Side-chain edits in a minibinder against bovine peptidoglycan recognition protein 1

The starting design was a helical minibinder of 84 residues that rested its first and third helices against peptidoglycan recognition protein 1 from Bos taurus.

Target sequence: QDCGSIVSRGKWGALASKCSQRLRQPVRYVVVSHTAGSVCNTPASCQRQAQNVQYYHVRERGWCDVGYNFLIGEDGLVYEGRGWNTLGAHSGPTWNPIAIGISFMGNYMHRVPPASALRAAQSLLACGAARGYLTPNYEVKGHRDVQQTLSPGDELYKIIQQWPHYRRV

Starting design: QDPREQIELELEEAMDDLNDAKSSSERNAAAARALRLVAEQQRRGLGDRPFARAFLEQLEKLNAKAPNAHLEAAMRYLREELAR

The two are predicted to dock like this:
Amino acid sequence: QDCGSIVSRGKWGALASKCSQRLRQPVRYVVVSHTAGSVCNTPASCQRQAQNVQYYHVRERGWCDVGYNFLIGEDGLVYEGRGWNTLGAHSGPTWNPIAIGISFMGNYMHRVPPASALRAAQSLLACGAARGYLTPNYEVKGHRDVQQTLSPGDELYKIIQQWPHYRRV
Amino acid sequence: QDPREQIELELEEAMDDLNDAKSSSERNAAAARALRLVAEQQRRGLGDRPFARAFLEQLEKLNAKAPNAHLEAAMRYLREELAR
Repeated sequence: QDCGSIVSRGKWGALASKCSQRLRQPVRYVVVSHTAGSVCNTPASCQRQAQNVQYYHVRERGWCDVGYNFLIGEDGLVYEGRGWNTLGAHSGPTWNPIAIGISFMGNYMHRVPPASALRAAQSLLACGAARGYLTPNYEVKGHRDVQQTLSPGDELYKIIQQWPHYRRV
Repeated sequence: QDPREQIELELEEAMDDLNDAKSSSERNAAAARALRLVAEQQRRGLGDRPFARAFLEQLEKLNAKAPNAHLEAAMRYLREELAR
């Protein structure tokens, strides 16, 4: 496994991706979002929640796949979305081609994610840098730093602003 | 699902539609949906000050770029919520 225990698309029952546009690696930016939807705190519920997010993006938004490169569950696991190589749909036409999008599954306007979810996200990014998917000096943005949105939610946004790689636009 | 969280999700989806709009017609439809949802949130007593402040701030930025009567009406509802 390239970056620790990532729950593969097959494991969570993803629809086949129809995306073909690739990211130019190494990627300099990471954008952190929340889904604003239901939380999930077991592997079974998080697999289902990843399916729900993908279904919304593919069937209702007409996208080629779930928009995020990775999703983070409150079960402390990382879920493979579009992955490290594929251009995402998470932050608009300026940022999608130059950023990895990661989304915490939940609404973080009023609550913080558990420590296990925060560690999973930070471990994923550290591994991405070590493996050359991200530049060593990659920058983390909150989704609200780059678009008009409440994402990643007030409480998660306060946390990511303390991350060593966080940089405001 | 928690009705507060459900309407917050729908409001964030409307904001996504505002960001993704490719025409003034799409933008106006998304703005109208945001207004209906803000009015419903207030009518049902599902709002709160942190959400209203954050959402208002984003609508102010969107409206400054391209003024829209539905956004202006939604902003009035949010200002009323904050004044309570």

Along binder helix 1, E8 hydrogen-bonded to target N107 and H110, L9 and E12 lay against target A36, and D20 formed a salt bridge with target R61. M15 and the helix 3 residues F51, A54, F55, Q58, K61 and L62 gathered around the target loop Q148 to L150. Throughout, residues belong to the binder unless marked as the target's. All structures and changes in binding were computed predictions, unconfirmed by measurement.

Variant 1. P50R replaced a helix 3 proline that only grazed target M109 and D154. The variant was a stronger predicted binder than the start and became the running best. R50 formed a salt bridge with target D154 and leaned on target L150, despite the nearby positive charge of target R144. Either the new contacts or the removal of a proline from the helix could have helped.

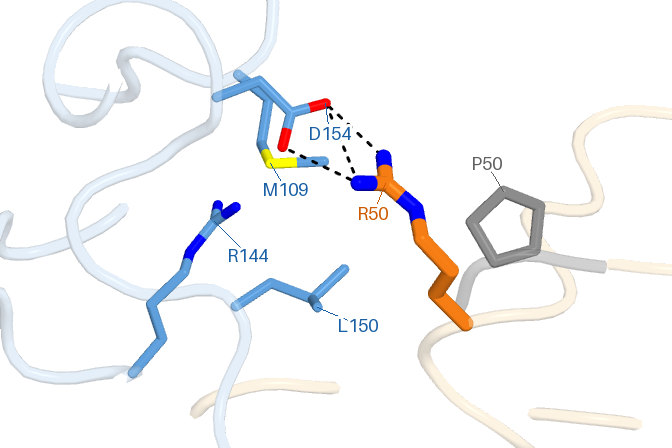
P50R near target M109, R144, L150 and D154, with the old binder laid onto the new pose, the old side chain gray, the new one orange and target residues blue. Dashes in these pictures mark polar contacts in a single prediction; the text goes by what most predictions agree on, which may be fewer bonds.

Variant 2. Q1M changed a terminal residue that now lacked a steady partner, and E13R reversed a helix 1 charge beside target Y56. The predicted result was a gain over the running best, and both edits were carried forward. M1 met target G37, while R13 stayed against target Y56. Extra nonpolar contact or the altered charge may have contributed, but the two edits were not separated.

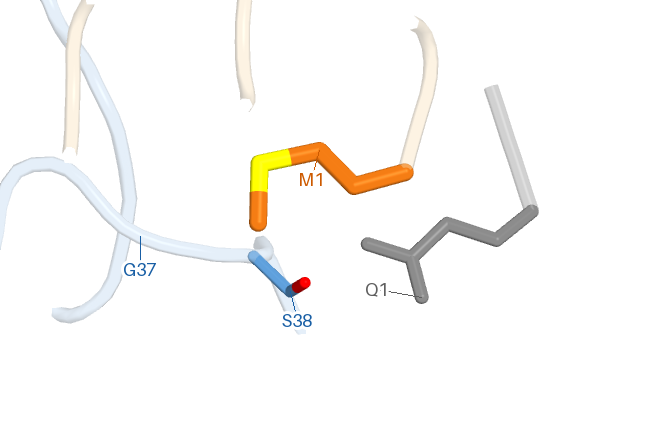
Q1M near target G37 and S38, with the old binder laid onto the new pose.

Variant 3. E5D in helix 1 and D48T in a loop altered residues that brushed target A36 and H110, respectively. The variant was predicted to bind about equally and was not kept. D5 remained at the fringe and T48 had no steady contact, suggesting that neither position bore much load.

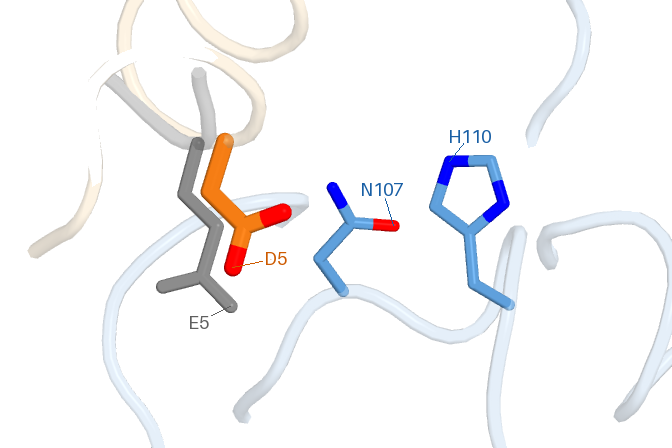
E5D near target N107 and H110.

Variant 4. L11I changed a helix 1 residue with no lasting target contact. The computed consequence was preserved binding, and L11 stayed. Isoleucine also lay clear of the target, which probably explains why the conservative exchange mattered little.

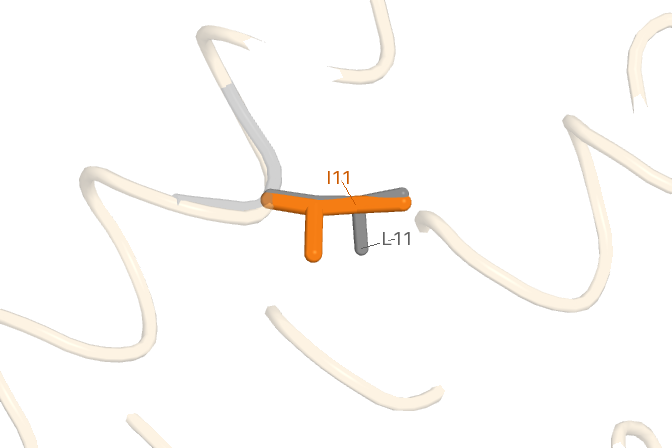
L11I, with no target residue close enough to be drawn.

Variant 5. F51Y added a hydroxyl to a helix 3 ring resting on target L150. The predicted binding call was a loss, and the variant was set aside. Y51 reached target M109 as well, but the salt bridge from D17 to target R61 and the hydrogen bond from N19 to the target Q148 backbone disappeared. In these surroundings, the larger side chain may have shifted how the binder sat.

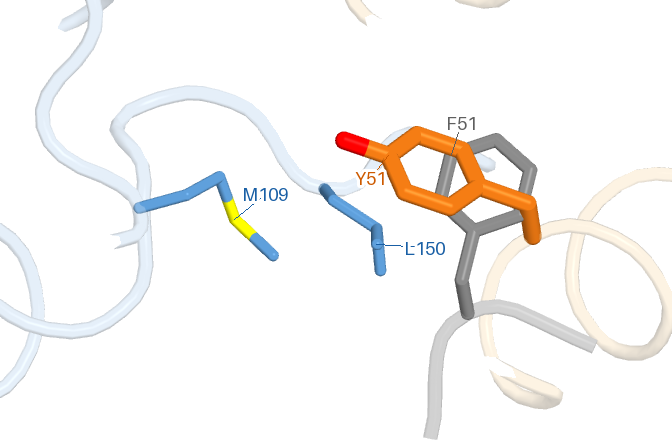
F51Y near target M109 and L150, with the old binder laid onto the new pose.

Variant 6. R13I and K61H replaced long, positive side chains lying against target Y56 and Q148, respectively. The modelled complex bound far less tightly than the running best. I13 scarcely reached the tyrosine, and H61 had no steady partner. Lost reach or charge at either site could have been responsible.

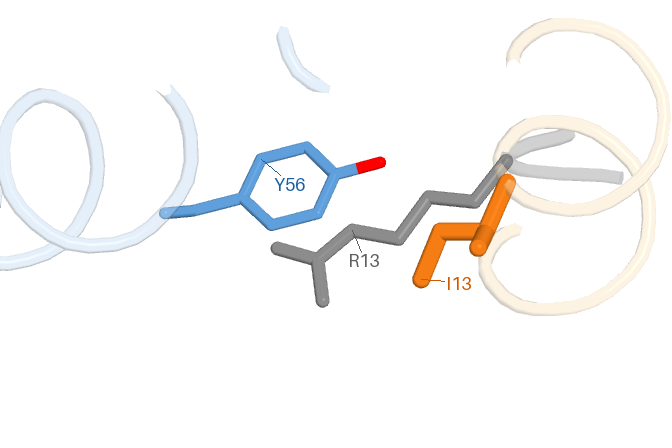
R13I beside target Y56.

Variant 7. E8H and Q58T changed two hydrogen-bonding residues, E8 paired with target N107 and H110, and Q58 with the target T149 backbone. The variant was predicted to be an equally effective binder and was not kept. H8 settled against target M109 and L150, while T58 only skimmed target Q148. The hydrogen bonds were apparently dispensable or offset by new packing.

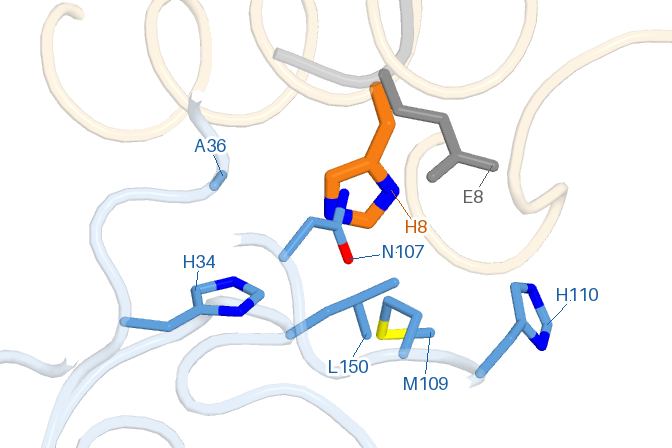
E8H among target H34, A36, N107, M109, H110 and L150.

Variant 8. D17E lengthened a helix 1 partner of target R61, and L62N put a polar group where leucine had touched target Q148. The computed result was a loss relative to the running best. E17 gave up the salt bridge despite keeping its charge, and N62 made no steady contact. Poorer ion-pair geometry, lost nonpolar contact or both may account for this.

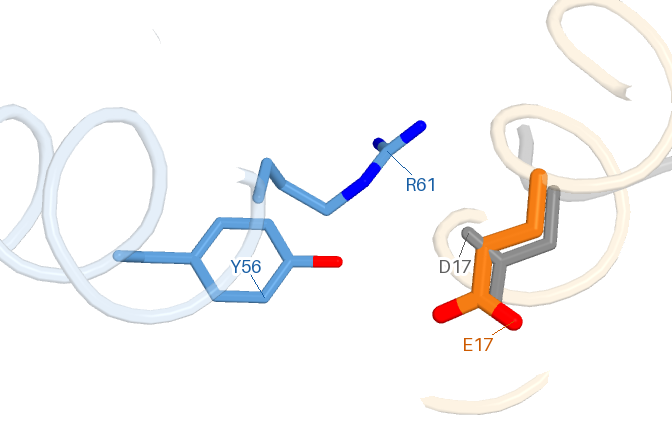
D17E near target Y56 and R61.

Variant 9. Q58S shortened the glutamine that lay across target Q148 and T149. The variant was expected to bind about equally, so Q58 stayed. Serine still touched target Q148 but lacked the backbone hydrogen bond, again suggesting that this bond added little.

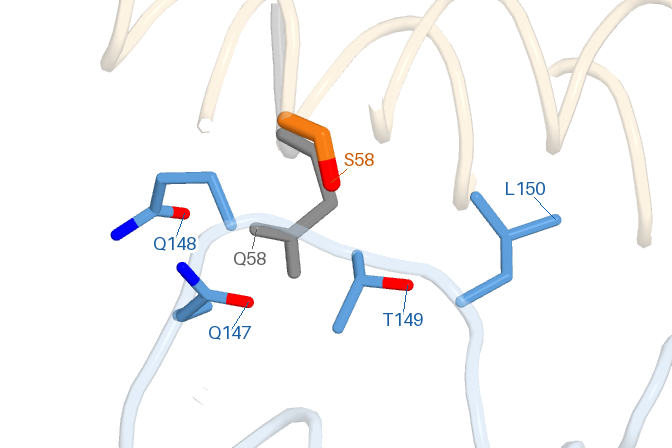
Q58S near target Q147, Q148, T149 and L150.

Variant 10. S24P, at a helix 2 site without steady target contact, was paired with F51Y, beside target L150. The predicted consequence was weakened binding, and the pair was dropped. P24 found no partner, and Y51 remained on target L150. The result echoed variant 5, so the proline need not have been the cause.

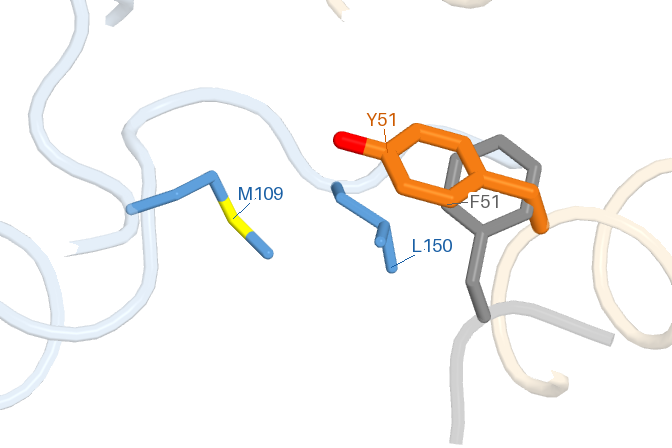
F51Y beside target M109 and L150, with the old binder laid onto the new pose.

Variant 11. M15L replaced the methionine against target Q148 and T149, together with F51Y at the ring on target L150. The predicted binding call was a gain, and this pair entered the running best. L15 touched target T149 and Y51 spanned target M109 and L150, without the helix 1 losses of variant 5. That variant differed only at position 15, so the more compact leucine may have let the tyrosine fit. M15L was never tried alone.

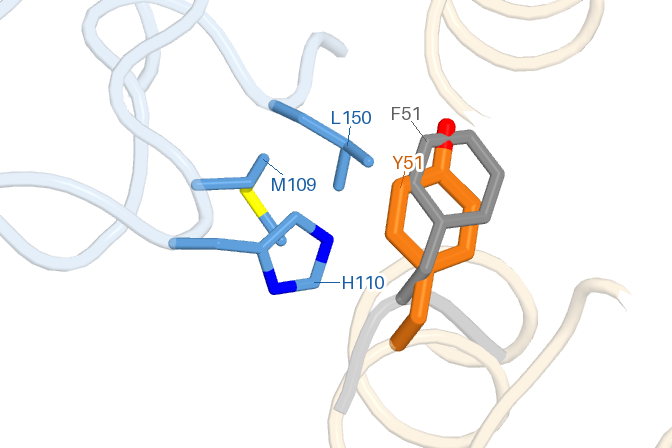
F51Y near target M109, H110 and L150.

Variant 12. M1N and R50H came together. M1 had covered target G37 and S38, while R50 had bonded to the target M109 backbone and formed salt bridges with target D154 and E155. The modelled complex bound about as tightly as the running best, which stood. N1 made no steady contact, and H50 hydrogen-bonded to target D154. Less repulsion from target K158 may have offset the lost salt bridges.

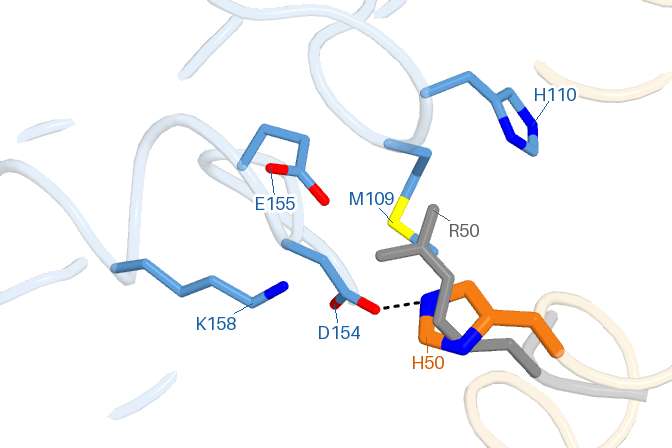
R50H near target M109, H110, D154, E155 and K158.

Variant 13. R13H exchanged the arginine against target Y56 for histidine. The variant was an equally effective binder in the prediction, and R13 stayed. H13 kept the contact, suggesting that a flat group against the tyrosine could serve without a full positive charge.

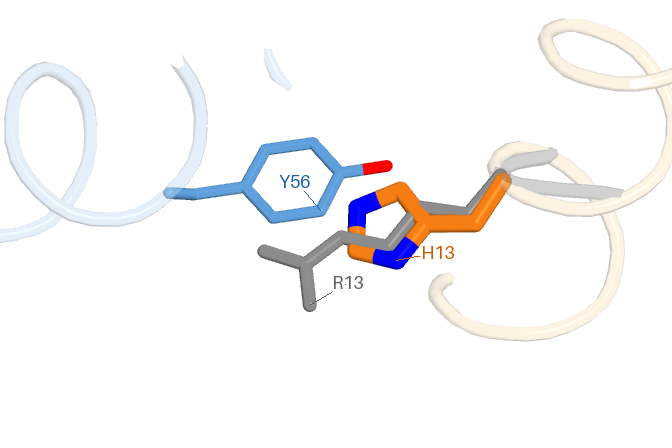
R13H beside target Y56.

Variant 14. E8L removed the carboxylate that bonded to target N107 and H110. The computed result was parity with the running best, and E8 stayed. L8 barely reached target N107, but D48 picked up a hydrogen bond to target H110, perhaps in compensation.

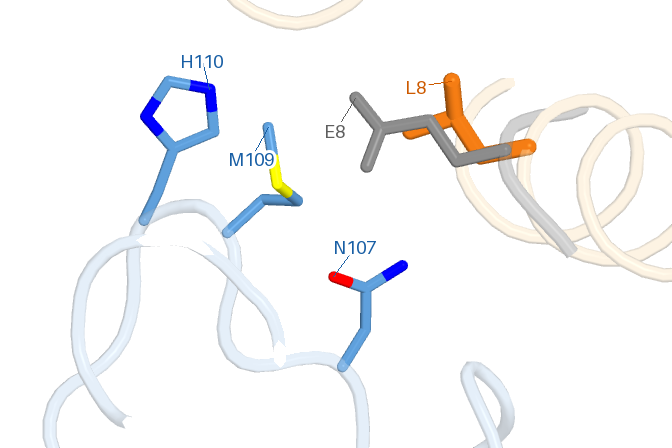
E8L near target N107, M109 and H110.

Variant 15. R13H and R50S removed both the arginine on target Y56 and the one paired with target D154 and E155. The variant was predicted to bind about equally and was not kept. H13 held its contact, whereas S50 only brushed target D154. Since even serine sufficed here, the gain in variant 1 may have owed more to losing proline than to forming a salt bridge.

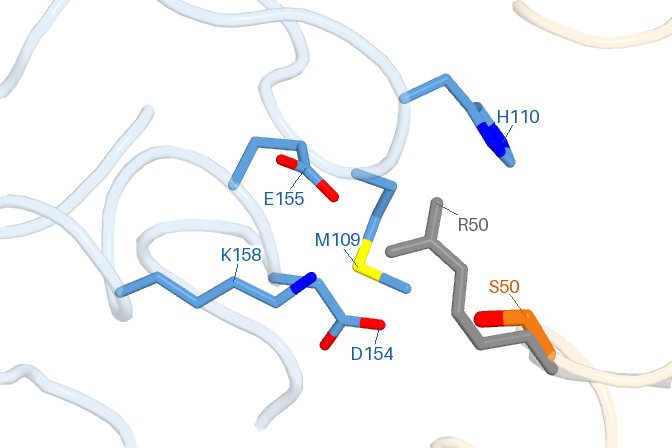
R50S near target M109, H110, D154, E155 and K158.

Variant 16. L15N replaced the leucine on target T149 with a polar residue of similar size. The predicted consequence was greatly weakened binding, and L15 stayed. N15 hydrogen-bonded to the target Q148 backbone, but the packing on target T149 was gone, as was the salt bridge from D17 to target R61. The new bond probably could not repay the cost of taking an amide out of water and losing nonpolar contact.

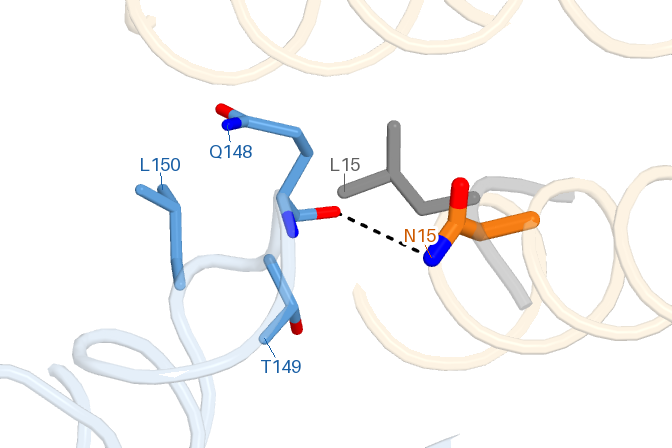
L15N near target Q148, T149 and L150.

Variant 17. A54F enlarged a helix 3 alanine that by now only grazed target M109 and L150. The computed binding call was a loss, and A54 stayed. F54 pressed against target R144 and L150, while N19 left target Q147. The added contacts do not explain the loss, although the bulky ring may have disturbed the fit.

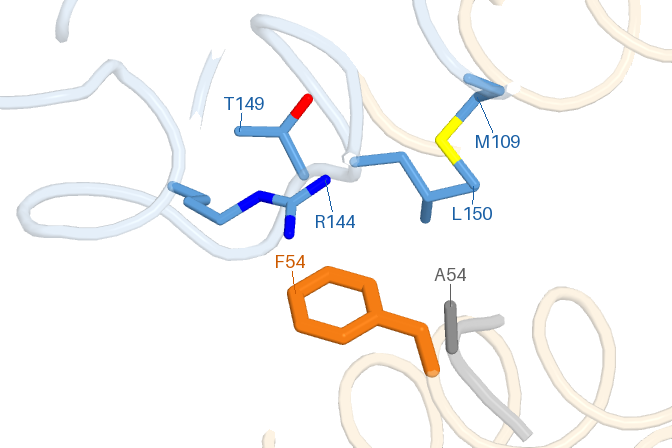
A54F near target M109, R144, T149 and L150.

The best design overall was variant 11, carrying Q1M, E13R, M15L, P50R and F51Y. It was predicted to bind far better than the start, and its interface was modelled with confidence.

Final design: MDPREQIELELERALDDLNDAKSSSERNAAAARALRLVAEQQRRGLGDRRYARAFLEQLEKLNAKAPNAHLEAAMRYLREELAR

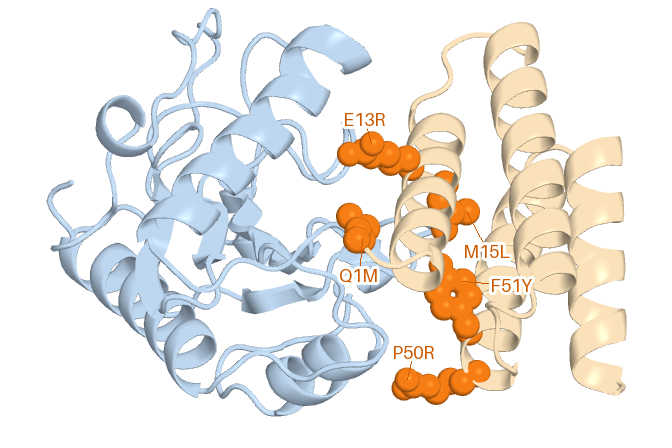
The whole final complex, with the target pale blue, the binder pale orange and side chains that differ from the start as orange spheres.

The predictions favor a binder that fits closely around the target loop Q148 to L150, with a nonpolar residue at 15, aromatic rings at 51 and 55, and a small side chain at 54. Tyrosine at 51 was favored only alongside leucine at 15. On helix 1, they favor arginine or histidine at 13 against target Y56, and the best design retained L9 and E12 on target A36 and aspartates at 17 and 20 facing target R61. D17, K61 and L62, the last two against target Q148, appear worth keeping, although that evidence came from paired edits. Positions 1, 8, 50 and 58 tolerated the replacements tried in later variants despite losing contacts. The predictions argue against asparagine at 15, phenylalanine at 54, proline at 50, and the pairs R13I with K61H and D17E with L62N.